Researcher: What surface does this minibinder cover on its target, myotrophin from Dinophyceae?
Target sequence: MDKVAKQLDKGTDINVQDCMGETPLFWAVTGEAVDYLVREGAEIEHRNSLCGCSAFYKFASQGQHKTLKALARHLKKAGVLDKYVDEASSITQRSPLHAAAHNGFVHTVKELLSMGADKDMQDYLGKTALDLARNRGFEEVLRC
Starting binder sequence: MDKEAKAIYIAFLLWRKKSQKQFKELRKKAKNKKGYEMLEDIDDEMYKDMRKEFEKLLKELEK

Structure prediction before any mutation:
């Protein structure tokens, strides 16, 4: 209680960055938190300095399908969702679908496919998201 | 500012102090090898653990 009140008294910048260049939006744990942060001015297109990754990409890679869905609504309202659905990491050329599949996040894979993610994209080694899931043994992802 | 957004913001400020050591280790590993694919894989695993700790911190702040 005292620690929370003390931090609130210092004023806020909702887009403050950590050493990885990430903002509070990147660390939302619920779709409602995404909505609250966006209402308070969170930059939905911000990219970290670690890999140039958006919060959309990070939510996909971490299996955060509820925050991903909420962020997708805001990106769609802003007219830019298509920019992010298939946007590949500049490092590995992995799309959000690759990242979710590589980590076995079935619900996130399903959400991305429902958004129109291109299942046939290839990463820098020529691998599709399905190939990554198969190599890792994620059978439930393979049935998507 | 929404109460829930402020709680996430404060948890983030506290967490970013704790995460600096982990970030420095990631940068060293990226320098020492063809680290792009490894960096994304290590980032995912460390991020998973960090997220669990962040969620604990957020719950403690809400008490």
């Amino acid at each position: 209680m005292d620690k929370v009140a003390k931090q609130l008294d210092k004023g806020t910048d909702i887009n403050v960055q950590d050493c990885m260049g990430e903002t509070p939006l990147f660390w939302a744990v619920t779709g409602e938190a995404v909505d609250y942060l966006v209402r308070e001015g969170a930059e939905i297109e911000h990219r970290n300095s670690l890999c140039g990754c958006s919060a959309f990409y990070k939510f996909a890679s971490q299996g955060q399908h509820k925050t991903l869905k909420a962020l997708a609504r805001h990106l769609k309202k802003a007219g830019v969702l298509d920019k992010y659905v298939d946007e590949a990491s500049s490092i590995t050329q992995r799309s959000p679908l690759h990242a979710a599949a590589h980590n076995g996040f079935v619900h996130t894979v399903k959400e991305l496919l429902s958004m129109g993610a291109d299942k046939d994209m290839q990463d820098y080694l020529g691998k599709t998201a399905l190939d990554l899931a198969r190599n890792r043994g994620f059978e439930e992802v393979l049935r998507c | 500012m929404d109460k829930e957004a402020k709680a996430i913001y404060i948890a983030f400020l506290l967490w970013r102090k704790k995460s600096q050591k982990q970030f420095k280790e990631l940068r060293k590993k990226a320098k020492n090898k063809k680290g792009y694919e490894m960096l994304e894989d290590i980032d995912d695993e460390m991020y998973k653990d960090m997220r669990k700790e962040f969620e604990k911190l957020l719950k403690e702040l809400e008490k």

Modeller: It covers a stretch of helices and loops. Binder helix 1 lies along the target's Thr12 to Trp27 and reaches Tyr36. Helix 2 also meets the target's Trp27, then spans Lys58, Gln62, Ile91 and Asn103. All structures and binding effects here are model predictions, and experiments could disagree. Each mutant is compared with the reference, the best binder so far.

Researcher: Suppose the binder takes E4L/L13W. What happens to binding?

Modeller: Predicted binding decreases. In helix 1, Glu4 rests against the target's Tyr36 and Leu13 against its Val16, but the mutant has no reliable placement. Tryptophan may be too bulky there, though either substitution could be responsible.

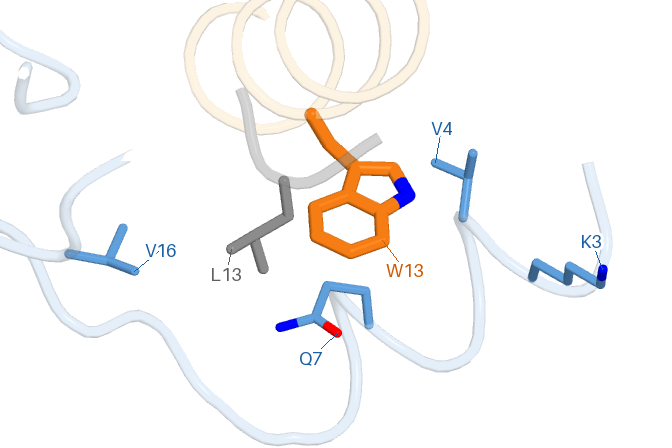
L13W near the target's Val4, Gln7 and Val16, with the old side chain gray, the new one orange and target residues blue. These views use one predicted model apiece and draw its polar contacts as dashes; the text goes by what most predictions agree on, which may be fewer bonds.

Researcher: Is E40D/F54R/L61R a weaker or stronger partner?

Modeller: Weaker, the model suggests, with no dependable pose. In helix 2, Glu40 hydrogen-bonds to the target's Thr92, Phe54 leans on its Trp27, and Leu61 has no steady partner. Shortening the acid or replacing hydrophobic groups with charges could each cost something.

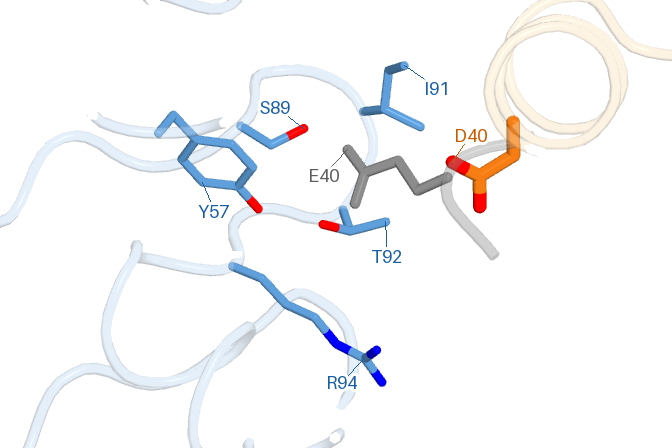
E40D beside the target's Ser89, Thr92 and Arg94.

Researcher: Give me a call on M1L/I10E: keep, cut or indifferent?

Modeller: Indifferent; predicted binding is about flat, so the reference stays. The binder's terminal Met1 touches the target's Thr12, Ile14 and Glu40, while Ile10 in helix 1 touches its Val4, Gln7 and Leu8. Neither replacement holds a contact, suggesting these are dispensable.

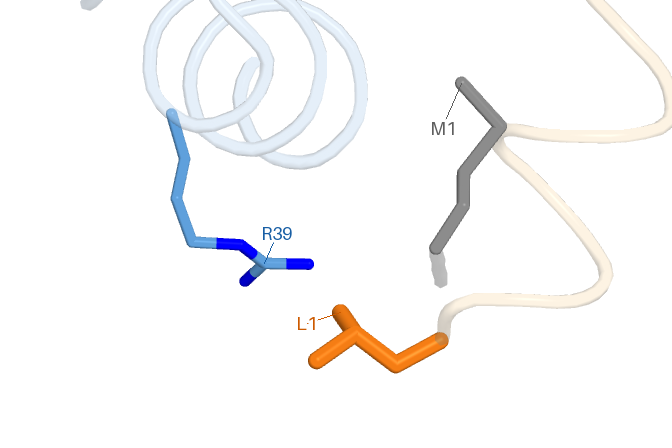
M1L near the target's Arg39, with the old binder laid onto the new pose.

Researcher: Does binding rise after R51M?

Modeller: No, it is predicted to fall. Arg51 in helix 2 hydrogen-bonds to the backbone of the target's Phe26 and Ala28 and lies against Trp27 and Gln64. Methionine is long too, but its side chain cannot donate those bonds, which may be why the pose becomes uncertain.

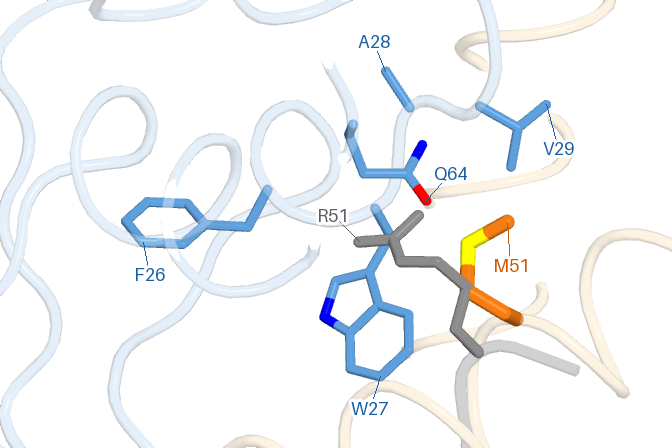
R51M, laid onto the reference pose, by the target's Phe26, Trp27, Ala28 and Gln64.

Researcher: Is complex formation favoured or disfavoured by L61D?

Modeller: Disfavoured in the prediction, with no convincing pose. Leu61 has no lasting target contact, so the interface doesn't explain this. Aspartate is a poor helix former and might unsettle the end of helix 2.

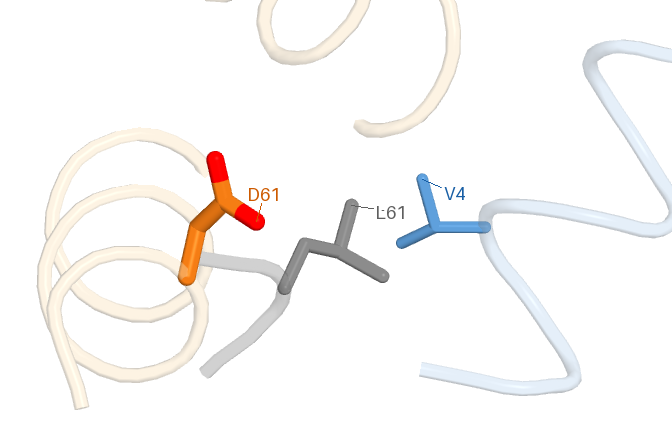
L61D, laid onto the reference pose, with the target's Val4.

Researcher: What happens with D2F/R16Y/R51Y?

Modeller: Modelled binding decreases, and the placement is unreliable. Binder Asp2 forms a salt bridge with the target's Arg39, Arg16 bonds to its Gln17 backbone, and Arg51 has the backbone bonds just described. Aromatic rings probably substitute poorly for these polar links, but the blame can't be divided.

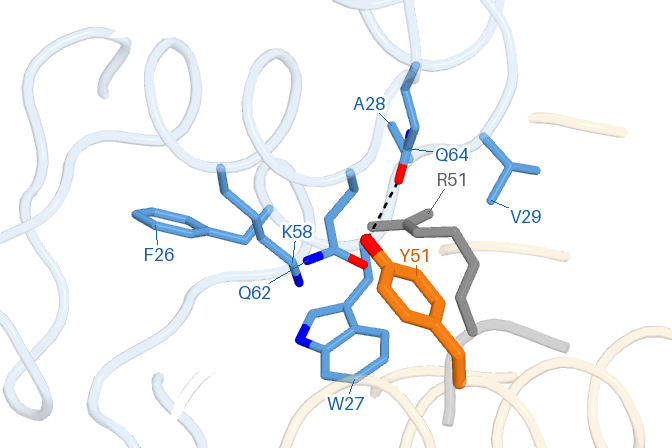
R51Y near the target's Phe26, Trp27, Ala28 and Gln64.

Researcher: Is F12K/D44N/F54I weaker or stronger?

Modeller: Weaker, by prediction, without a settled pose. Phe12 in helix 1 nestles among the target's Val16, Pro24, Trp27 and their neighbours, an awkward place for lysine's charge. Binder Asp44 hydrogen-bonds to the target's Asn103, and Phe54 contacts its Trp27. Any of the three could matter.

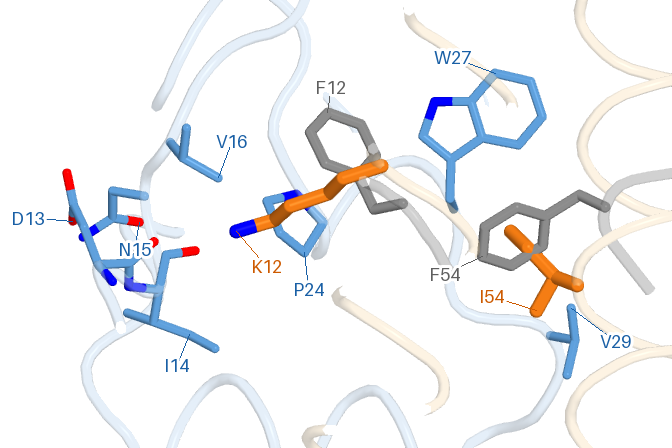
F12K and F54I, laid onto the reference pose, near the target's Val16, Pro24, Trp27 and Val29.

Researcher: Keep, cut or indifferent on Y36P?

Modeller: Keep; predicted binding improves, and this becomes the reference. The binder's Tyr36 in helix 2 touches the target's Ile91, while proline touches both Ile91 and Tyr124. Binder Glu40 gains a hydrogen bond to the target's Tyr57, though Glu37 loses its salt bridge to Arg94. Proline often disrupts helices, but here its compact ring may let this region sit closer.

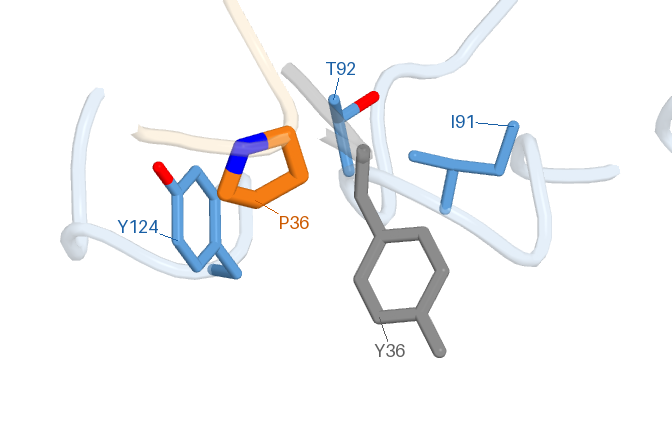
Y36P beside the target's Ile91, Thr92 and Tyr124.

Researcher: Does binding rise with F54I alone?

Modeller: No, it falls in the model, and the pose is no longer trustworthy. Phe54 lies on the target's Trp27. Isoleucine is also hydrophobic, so the tryptophan seems to need a broad aromatic partner. This substitution could account for the earlier triple mutant's loss by itself.

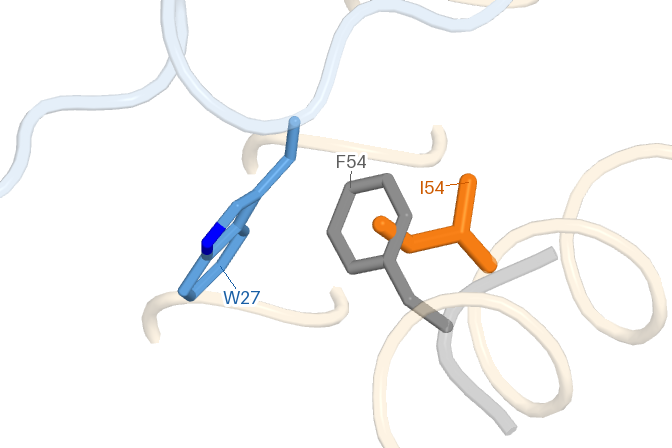
F54I beside the target's Trp27.

Researcher: Does K6R/Y9A favour or disfavour the complex?

Modeller: Neither; predicted formation is about unchanged, and the reference stands. In helix 1, Tyr9 covers the target's Leu8, Thr12 to Ile14 and Val16, and bonds to the Asp13 backbone. Alanine retains only Leu8. Binder position 6 trades its Leu8 contact for a salt bridge to the target's Asp9, which may compensate.

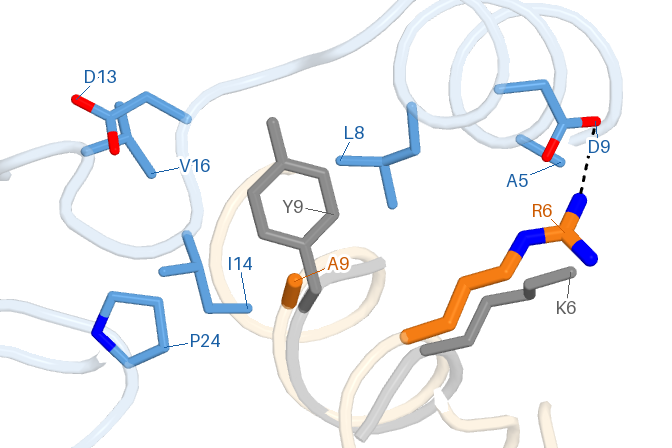
Y9A and K6R near the target's Leu8, Asp9, Asp13 and Ile14.

Researcher: Suppose we introduce E4Q/F54S. What happens?

Modeller: Expected binding decreases, with no clear pose. Glutamine keeps the size of Glu4, which touches the target's Tyr36, whereas serine removes the ring facing its Trp27. Given F54I, I suspect position 54, though this pair doesn't isolate it.

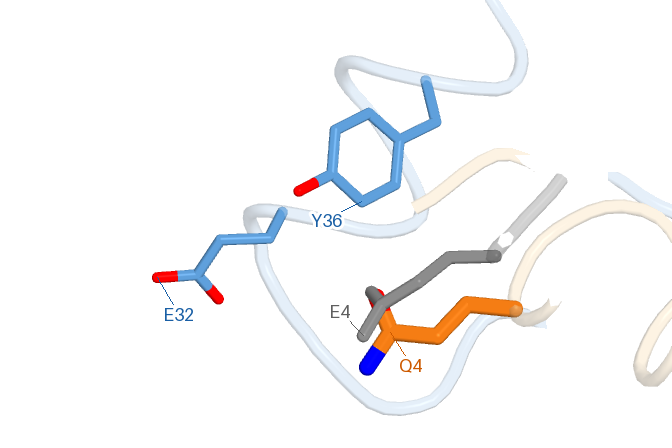
E4Q, laid onto the reference pose, near the target's Glu32 and Tyr36.

Researcher: Is E37A a weaker or stronger partner?

Modeller: Apparently neither, in the prediction, so it isn't adopted. Glu37 in helix 2 hydrogen-bonds to the target's Tyr124, and alanine simply rests against that residue. The bond seems to add little.

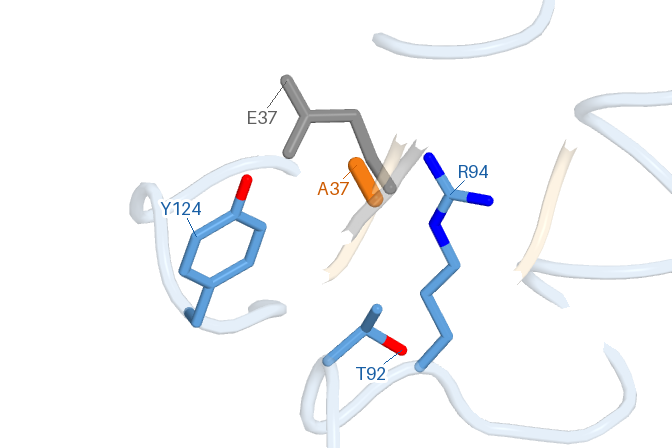
E37A near the target's Thr92, Arg94 and Tyr124.

Researcher: Your call on Y9E/F23L?

Modeller: Cut; computed binding worsens and the placement is doubtful. Glutamate would put a negative charge near the target's Asp13, while leucine removes the helix 1 ring that meets its Asp18, Cys19 and Met20. Since alanine is tolerated at position 9 alongside K6R, losing tyrosine may not be the whole explanation.

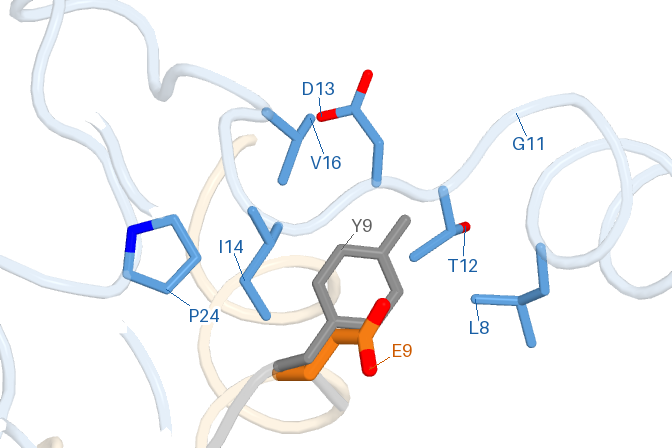
Y9E near the target's Thr12, Asp13, Ile14 and Val16.

Researcher: Does binding rise after F23Y?

Modeller: Yes, it is predicted to rise, giving a new reference. Tyrosine keeps the contacts with the target's Cys19 and Met20 but drops Asp18. Its hydroxyl may suit this polar neighbourhood, yet no new hydrogen bond appears, so the contacts leave the gain unexplained.

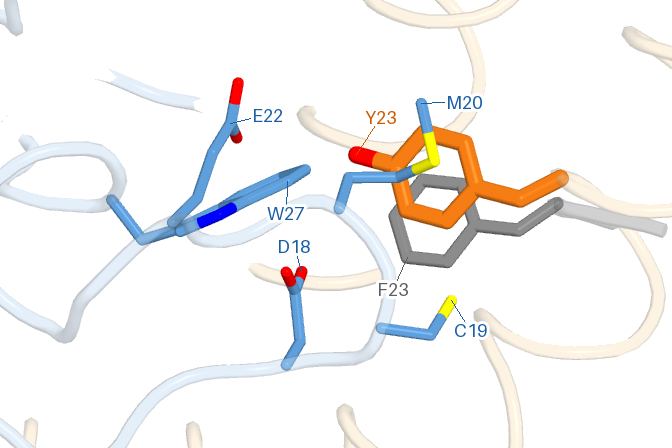
F23Y beside the target's Asp18, Cys19 and Met20.

Researcher: Is the complex favoured or disfavoured by I10P/S19N/D43I?

Modeller: Favoured, the model says, and all three carry forward. In helix 1, Ser19 only grazes the target's Asp18, whereas the longer asparagine hydrogen-bonds to it. Proline gives up Ile10's contacts with the target's Val4 and Leu8. In helix 2, Asp43 touches the target's Leu50 and forms a salt bridge with Lys58; isoleucine merely brushes Leu50 and Ile91. The new bond may help, but no substitution earns individual credit.

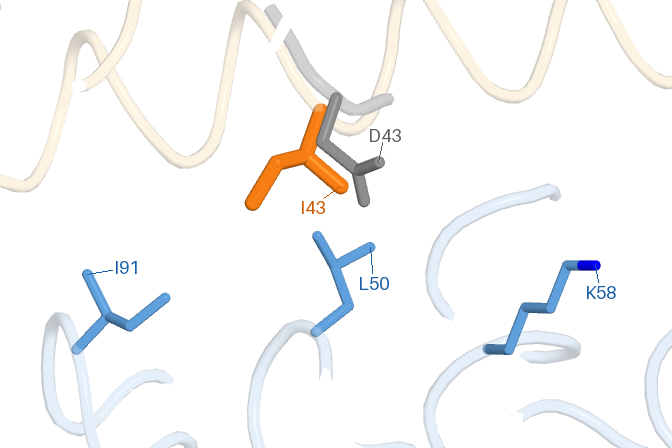
D43I near the target's Leu50, Lys58 and Ile91.

Researcher: What happens with M1S/E37A?

Modeller: Predicted binding increases, and this becomes the reference. Met1 touches the target's Tyr36, while serine has no steady partner. Position 37 rests against the target's Tyr124 before and after. Binder Asp2 is no longer close to the target's Glu32, perhaps easing repulsion. E37A alone is neutral in an earlier reference, but the changed background prevents crediting M1S outright.

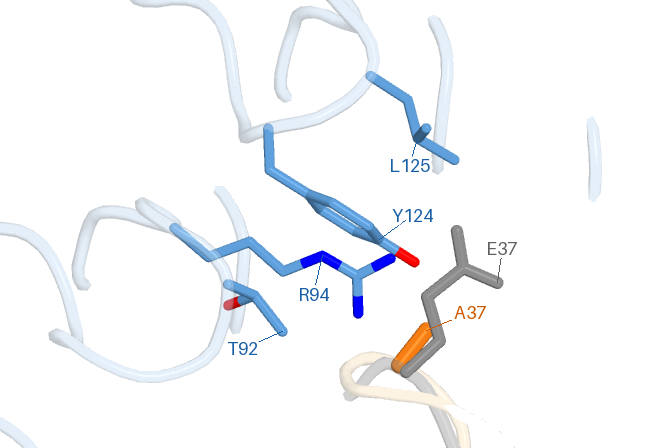
E37A near the target's Arg94, Tyr124 and Leu125.

Researcher: Which design is best overall?

Modeller: That last mutant, M1S/I10P/S19N/F23Y/Y36P/E37A/D43I relative to the start. It is predicted to bind far better, with a confidently modelled interface.
Final binder sequence: SDKEAKAIYPAFLLWRKKNQKQYKELRKKAKNKKGPAMLEDIIDEMYKDMRKEFEKLLKELEK

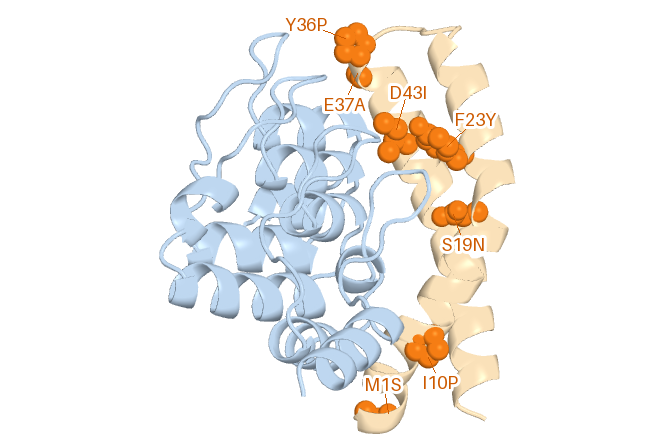
The final complex, with the target pale blue, the binder pale orange and side chains that differ from the start as orange spheres.

Researcher: What does this target want from a binder?

Modeller: The predictions favour aromatic side chains around the target's Trp27: binder Phe12, Trp15, Tyr47 and Phe54. Only Phe54 is tested alone, and Trp15 and Tyr47 are never varied. They also favour arginine at binder position 51, although its backbone bonds are absent from the final model, tyrosine at 23 against the target's Cys19 and Met20, and proline at 36 against its Ile91 and Tyr124.

Polar links complete the modelled interface: binder Arg16 and Asn19 bond to the target's Gln17 and Asp18, while Glu40, Asp41 and Asp44 bond to its Thr92, His102 and Asn103, respectively. Binder positions 1, 10 and 37 look tolerant.

The predictions argue against replacing the ring at binder position 54 with a non-aromatic group, against methionine at 51, and against aspartate at 61, even without a target contact there. Charges at 9 and 12 are suspect too, though seen only alongside other substitutions.